Q: What surface does this minibinder cover on its target, a probable chorismate pyruvate-lyase from Pasteurellaceae?

Target: MLDMVKKYRTLLQSAVWQQGATALSSPERDWLLGEQSLTAKLKQHCNLFQVELLQQGWQNELFGNESAVLSADETYWLREVFLYGDQQRWIFARTVIPAQLCQQFPQLLALGNKPLGEFLFEQKFARGKLEWSKMGDLAARRSVFTVQDSGLLVCELFLDDFGYLS

Starting binder: SKDKDIVLKKIEDLMEEVYNAVDPKHREEFLKKLKPIYDYGLEELGKIVDNFDEDSEEYLEELEALYKIVESLFEAALIEFRSYLKRQQ

Backbone model:
Amino acid sequence: MLDMVKKYRTLLQSAVWQQGATALSSPERDWLLGEQSLTAKLKQHCNLFQVELLQQGWQNELFGNESAVLSADETYWLREVFLYGDQQRWIFARTVIPAQLCQQFPQLLALGNKPLGEFLFEQKFARGKLEWSKMGDLAARRSVFTVQDSGLLVCELFLDDFGYLS
Amino acid sequence: SKDKDIVLKKIEDLMEEVYNAVDPKHREEFLKKLKPIYDYGLEELGKIVDNFDEDSEEYLEELEALYKIVESLFEAALIEFRSYLKRQQ
């Protein structure tokens, strides 16, 4: 379990993020660039949807590709989860939230297994442009969600058991 | 309720622990950073007391969630203050 999570973090750390649909297949456009909540869409494709909290806590350092799109802060709330469809591990999700935004929305610190997307919608966060990356046989997407002048990053890596990209 | 008093005590003990983690000569300045977090905790605790039946499972869940939030905010304050002190050197 921990070795797999470390592998997924390493893939995301090395990811090169791209925009635009031209290089993507139809299923990839549907999943990587679709503006529907990923959680809501996943629930439509399984009978049992589950979230497993892997870790959350303060991290002082980001991946280089994360610091490139987030405002500088002294520390960040990191949240990593697996999303499961019908007991299959479908998504590794990594969310990075600057501490200043956590002070504005303390509820972000107590999400537990609750979906982040509902909170973001209720608080009127705007989703920035979706970016995607392909890393061997896996693909990921990310976007910055903003409110006022602050933003958080949501990154979602589609895992081997997720069969809808092809 | 006794659960409210327990959580308040835990918040106060944590604040004291975090306060004491800083060199005494900087503690007065650090306290100015901790006070708003404590005030937030008291305000939210009052809302939980006012809005939930103290015999319910939801009451205990809200108290635990509040403590986790306050704990995380105190930790961030310590991290931020230590970074601030390094920049002053």

A: It covers a patch made of the target's strand residues W58 and W77, a helical stretch including Q103, P106, L109 and A110, and a loop carrying D73, E74 and T75. The 89-residue binder meets it mainly through helix 3. All the structures and binding outcomes here come from computation, not measurement.

Q: What does the first round, S72->F in the binder's helix 3, do?

A: Predicted affinity falls sharply. S72 lies against the target's W58, W77 and L109 and makes a backbone hydrogen bond with W58. Phenylalanine yields no reliable model of the complex, probably because its ring has no room.

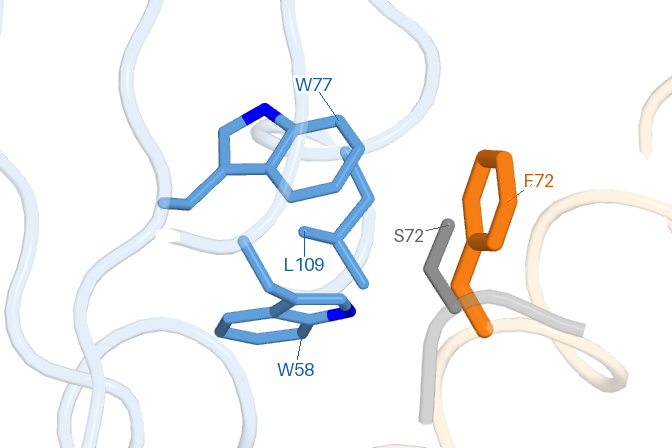
S72->F beside target W58, W77 and L109, with the old side chain gray, the new one orange and target residues blue. Throughout, dashed lines are the polar contacts of just the one model drawn; the text follows the consensus of the predictions, so the two can differ.

Q: And K2->D, in helix 1?

A: Predicted binding is essentially unchanged. Neither residue keeps contact with the target, which may be why reversing the charge matters so little. The starting design remains the current lead.

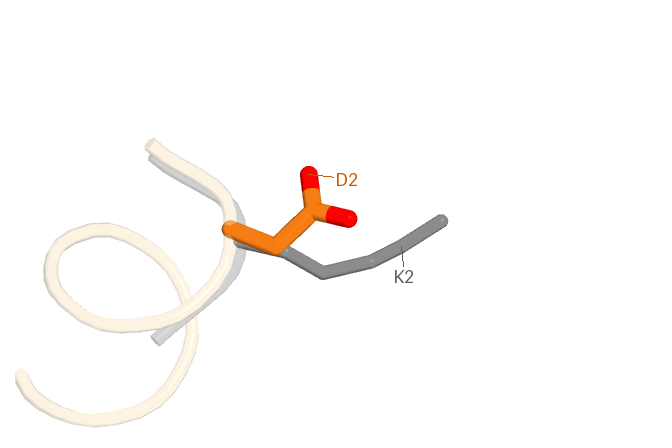
K2->D, with no target residue near enough to draw.

Q: How does E75->L in helix 3 fare?

A: It underperforms badly in silico. E75 only grazes the target's W58, yet with leucine the binder cannot be placed with confidence. So light a contact does not explain so large a loss.

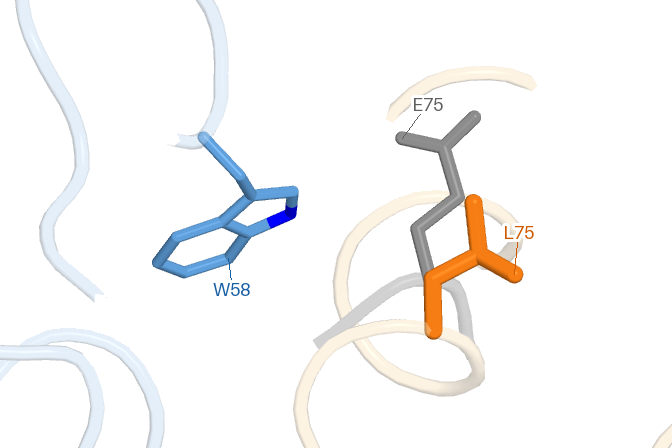
E75->L beside target W58.

Q: What about E80->N, farther along that helix?

A: It is predicted to bind worse. E80 rests against the target's E74, close to the like charge of D73. Removing that repulsion might seem helpful, but the asparagine variant has no dependable docked structure, and the cause is unclear.

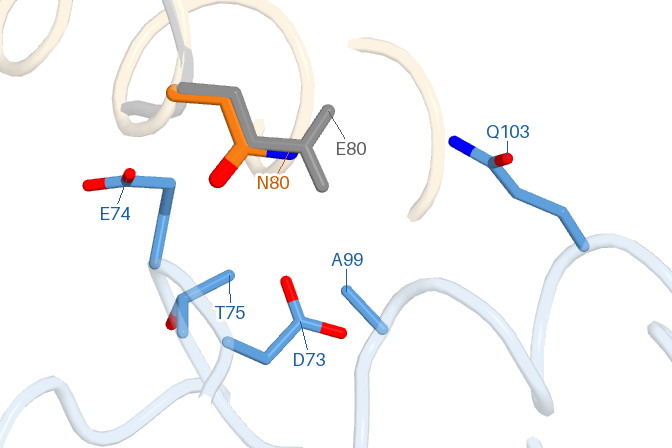
E80->N with target D73, E74, T75, A99 and Q103.

Q: What happens with S83->K, also in helix 3?

A: Predicted affinity rises, making this the current lead. S83 hydrogen-bonds to the target's E74, whereas lysine bonds to that residue's backbone and also lies against it. A longer, positive side chain plausibly suits this acidic loop.

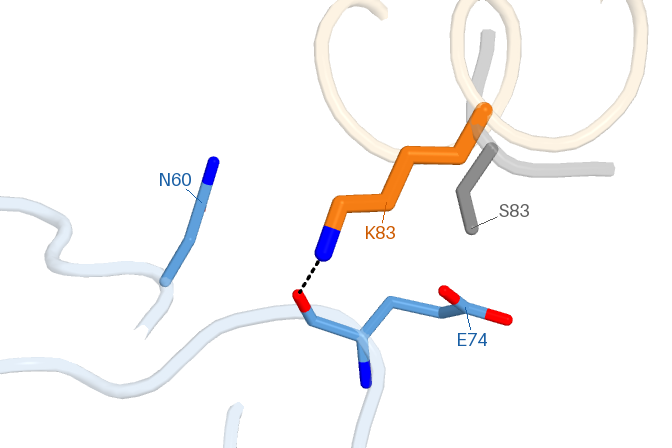
S83->K with target N60 and E74.

Q: With K83 in place, how does S72->W do?

A: It comes out far behind in the prediction. Serine's fit against the target's W58, W77 and L109 gives way to an uncertain placement. Tryptophan is even larger than phenylalanine, so crowding is again the likely cause.

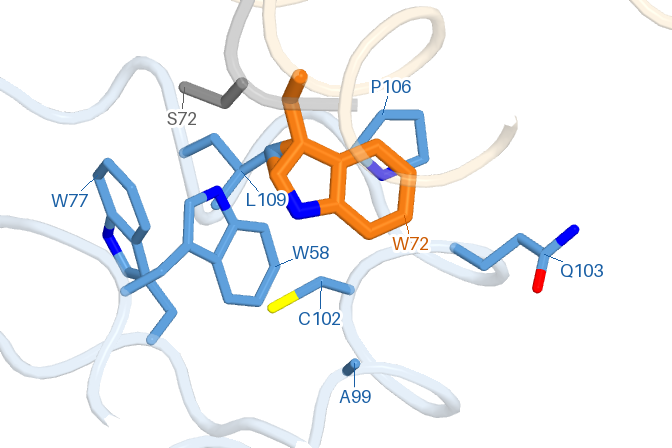
S72->W among target W58, W77, A99, C102, Q103, P106 and L109.

Q: And Y40->L, over in helix 2?

A: The mutation is computed to be strongly unfavorable. Y40 leans on the target's P106, and with leucine no trustworthy complex emerges. Aromatic rings often stack well on proline, and leucine may lack the necessary reach and flat face.

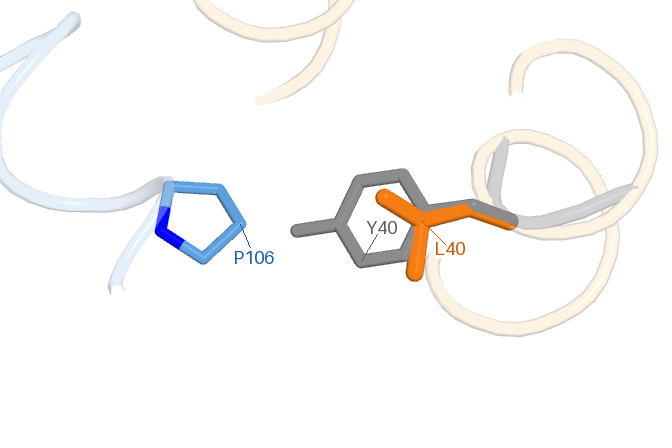
Y40->L near target P106, with the variant overlaid on the earlier design's pose.

Q: What does S72->F do now that the binder carries K83?

A: Predicted affinity again drops steeply. Where serine nestles against the target's two tryptophans and L109, phenylalanine leaves the binding mode unresolved. The lysine evidently cannot compensate.

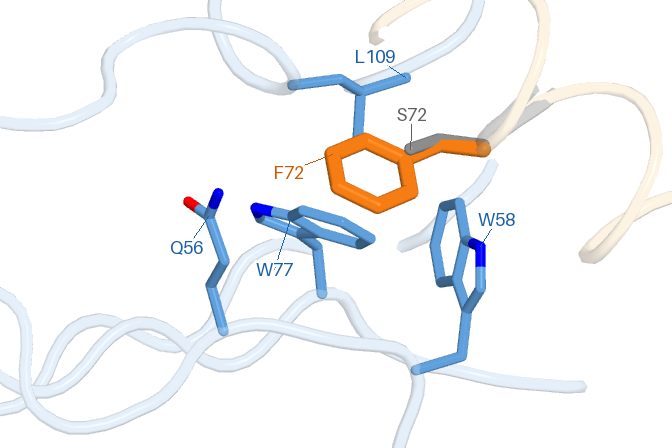
S72->F overlaid on the earlier design's pose, with target Q56, W58, W77 and L109.

Q: How about R87->N, near the end of helix 3?

A: This variant is predicted to bind much worse. R87 forms a salt bridge with the target's E74. Asparagine, short and neutral, cannot form one, which may explain why the model finds no convincing arrangement.

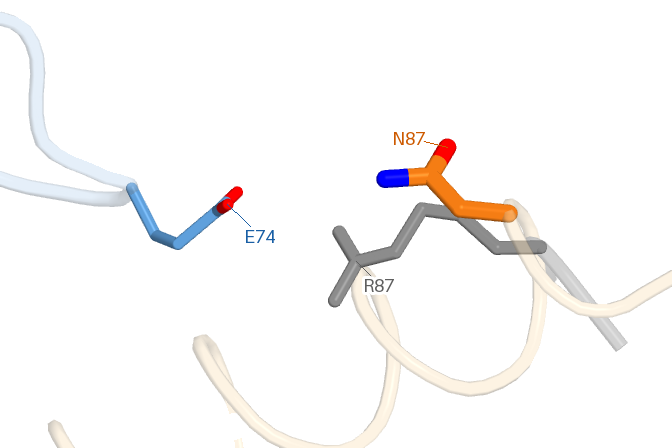
R87->N beside target E74.

Q: What comes of E80->L?

A: It underperforms the current lead in silico. Leucine keeps the contact with the target's E74, adds T75 and removes the like charge near D73, so the contacts do not account for the loss. Since asparagine also loses, glutamate may contribute something else, perhaps within the binder.

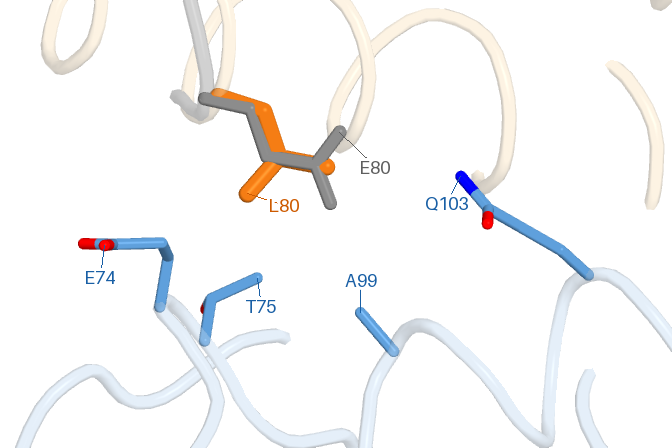
E80->L with target E74, T75, A99 and Q103.

Q: And I69->F, earlier in helix 3?

A: The prediction puts it far behind. I69 fits against the target's P106, L109 and A110, while the phenylalanine variant has no well-defined position. Both residues are hydrophobic, suggesting that size and shape matter here.

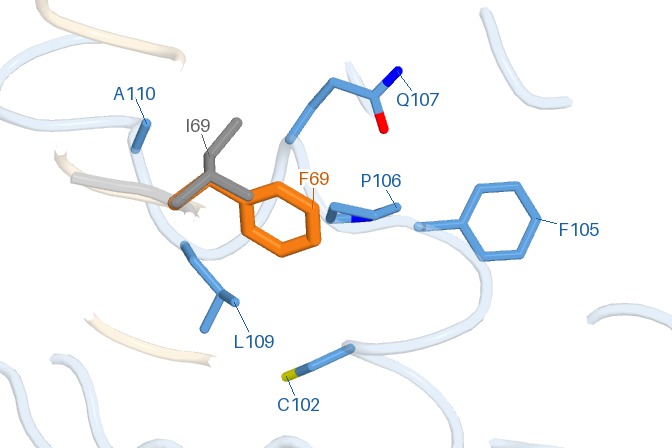
I69->F overlaid on the earlier design's pose, with target C102, F105, P106, Q107, L109 and A110.

Q: How does the round with S72->V turn out?

A: Predicted affinity falls a long way. Even valine gives no credible complex in place of serine's contacts with the target's W58, W77 and L109. All three replacements add bulk and remove the hydroxyl, so either change could be responsible.

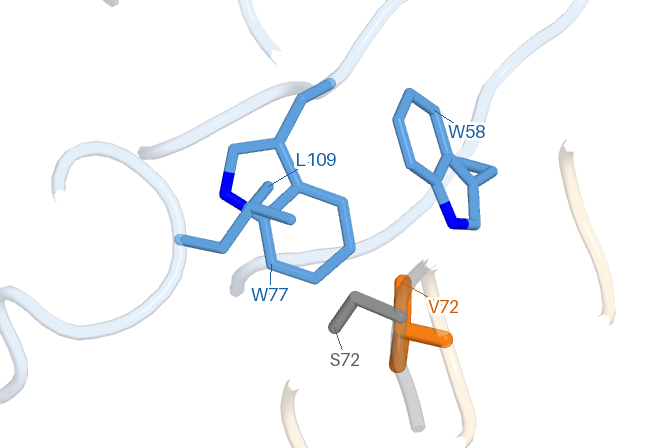
S72->V beside target W58, W77 and L109.

Q: What about K68->Q in helix 3?

A: It comes out ahead in the prediction and joins K83 in the current lead. K68 has no lasting contact with the target, and glutamine only brushes the target's A110. Losing a charge at the rim may help, but the contacts offer little explanation.

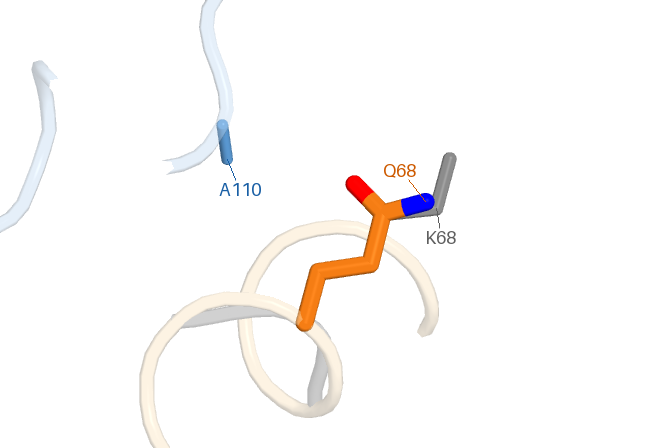
K68->Q beside target A110.

Q: On that background, what does R87->G do?

A: It is computed to be highly unfavorable. The salt bridge to the target's E74 disappears, and glycine makes no persistent contact in its place. Together with the asparagine result, this suggests that the charge pair is an important anchor.

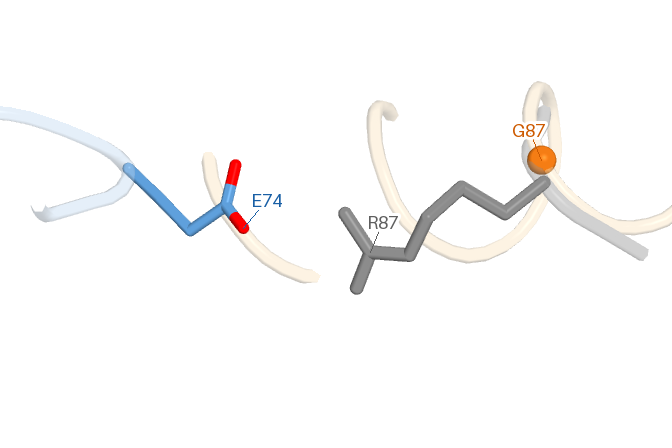
R87->G beside target E74.

Q: How does I69->W compare?

A: It underperforms by a wide margin in silico. Isoleucine's seat on the target's P106, L109 and A110 is replaced by no reliable fit. As with phenylalanine, an aromatic ring seems too bulky for this spot.

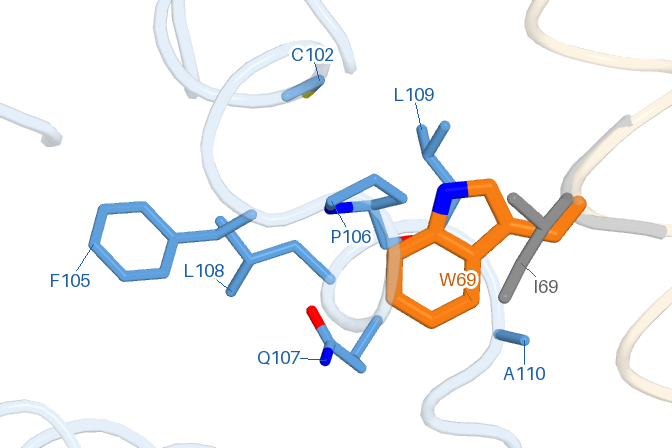
I69->W overlaid on the earlier design's pose, with target C102, F105, P106, Q107, L108, L109 and A110.

Q: And A76->L, in helix 3?

A: It outperforms in silico and becomes the current lead. Alanine touches only the target's W58, while leucine also reaches T75, A99 and Q103, apparently filling spare space.

Neighboring contacts shift too. The binder's K83 gains hydrogen bonds to the target's N60 and T75, while the binder's I79 and E80 lose their packing against target T75 and E74, respectively.

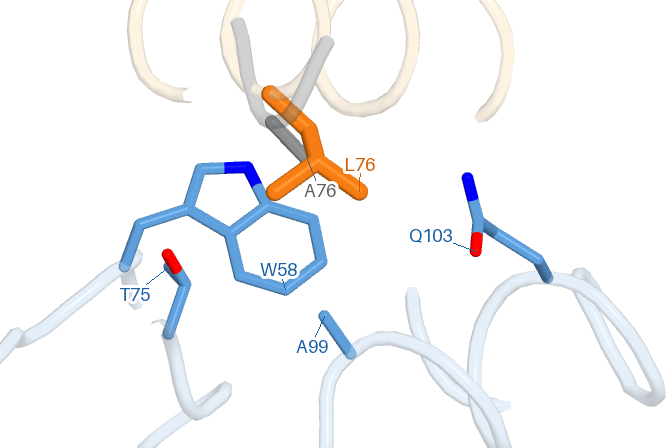
A76->L with target W58, T75, A99 and Q103.

Q: What does A65->S in the same helix do?

A: Predicted affinity holds about level, so the mutation is not carried forward. Alanine skims the target's A110, and serine skims both A110 and K114. Such glancing contacts probably contribute little.

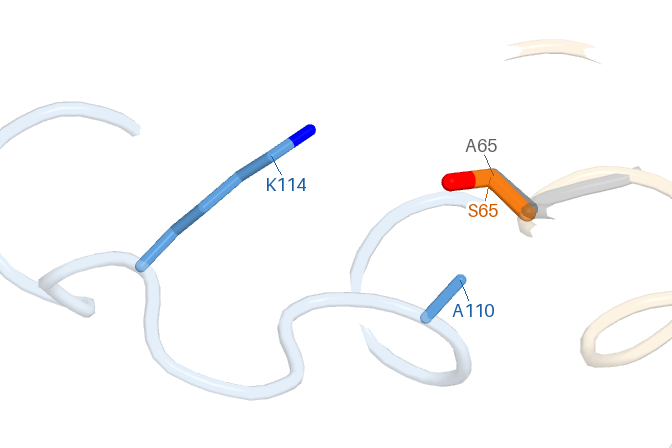
A65->S with target A110 and K114.

Q: Which design is best overall?

A: The one combining S83->K, K68->Q and A76->L. It is predicted to bind far better than the start, and its interface is modelled with confidence.

Final binder: SKDKDIVLKKIEDLMEEVYNAVDPKHREEFLKKLKPIYDYGLEELGKIVDNFDEDSEEYLEELEALYQIVESLFELALIEFRKYLKRQQ

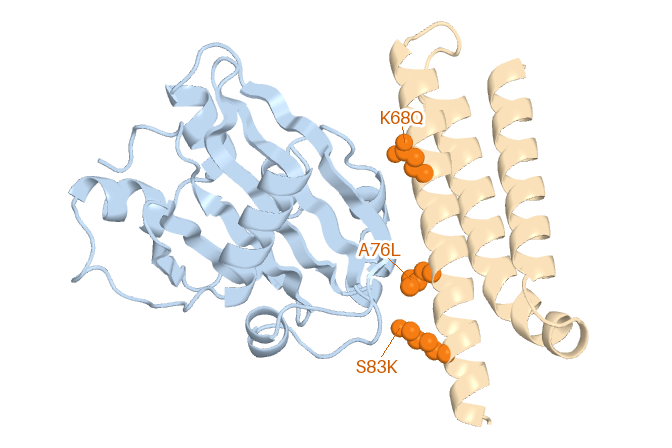
The whole final complex, with the target pale blue, the binder pale orange and side chains that differ from the start as orange spheres.

Q: What does this target want from a binder?

A: The predictions favor a helix whose side chains are closely sized to the hydrophobic patch. On the binder, that means a small serine at 72 beside the target's tryptophans, isoleucine at 69 against target P106 and A110, and leucine at 76 spanning target W58 to Q103. The binder's aromatic Y40 covers target P106, its L73 meets L109, and its E75 and I79 lie against W58.

At the target's acidic loop, they favor long, positive binder residues: K83 for hydrogen bonds and R87 for the salt bridge to E74. They also prefer the binder's Q68, E75 and E80 to the alternatives tried, for less clear reasons.

The changes to avoid in the binder, by these predictions, are extra bulk at 72, aromatic rings at 69, leucine at 40 or 75, asparagine or leucine at 80, and a short, neutral residue at 87.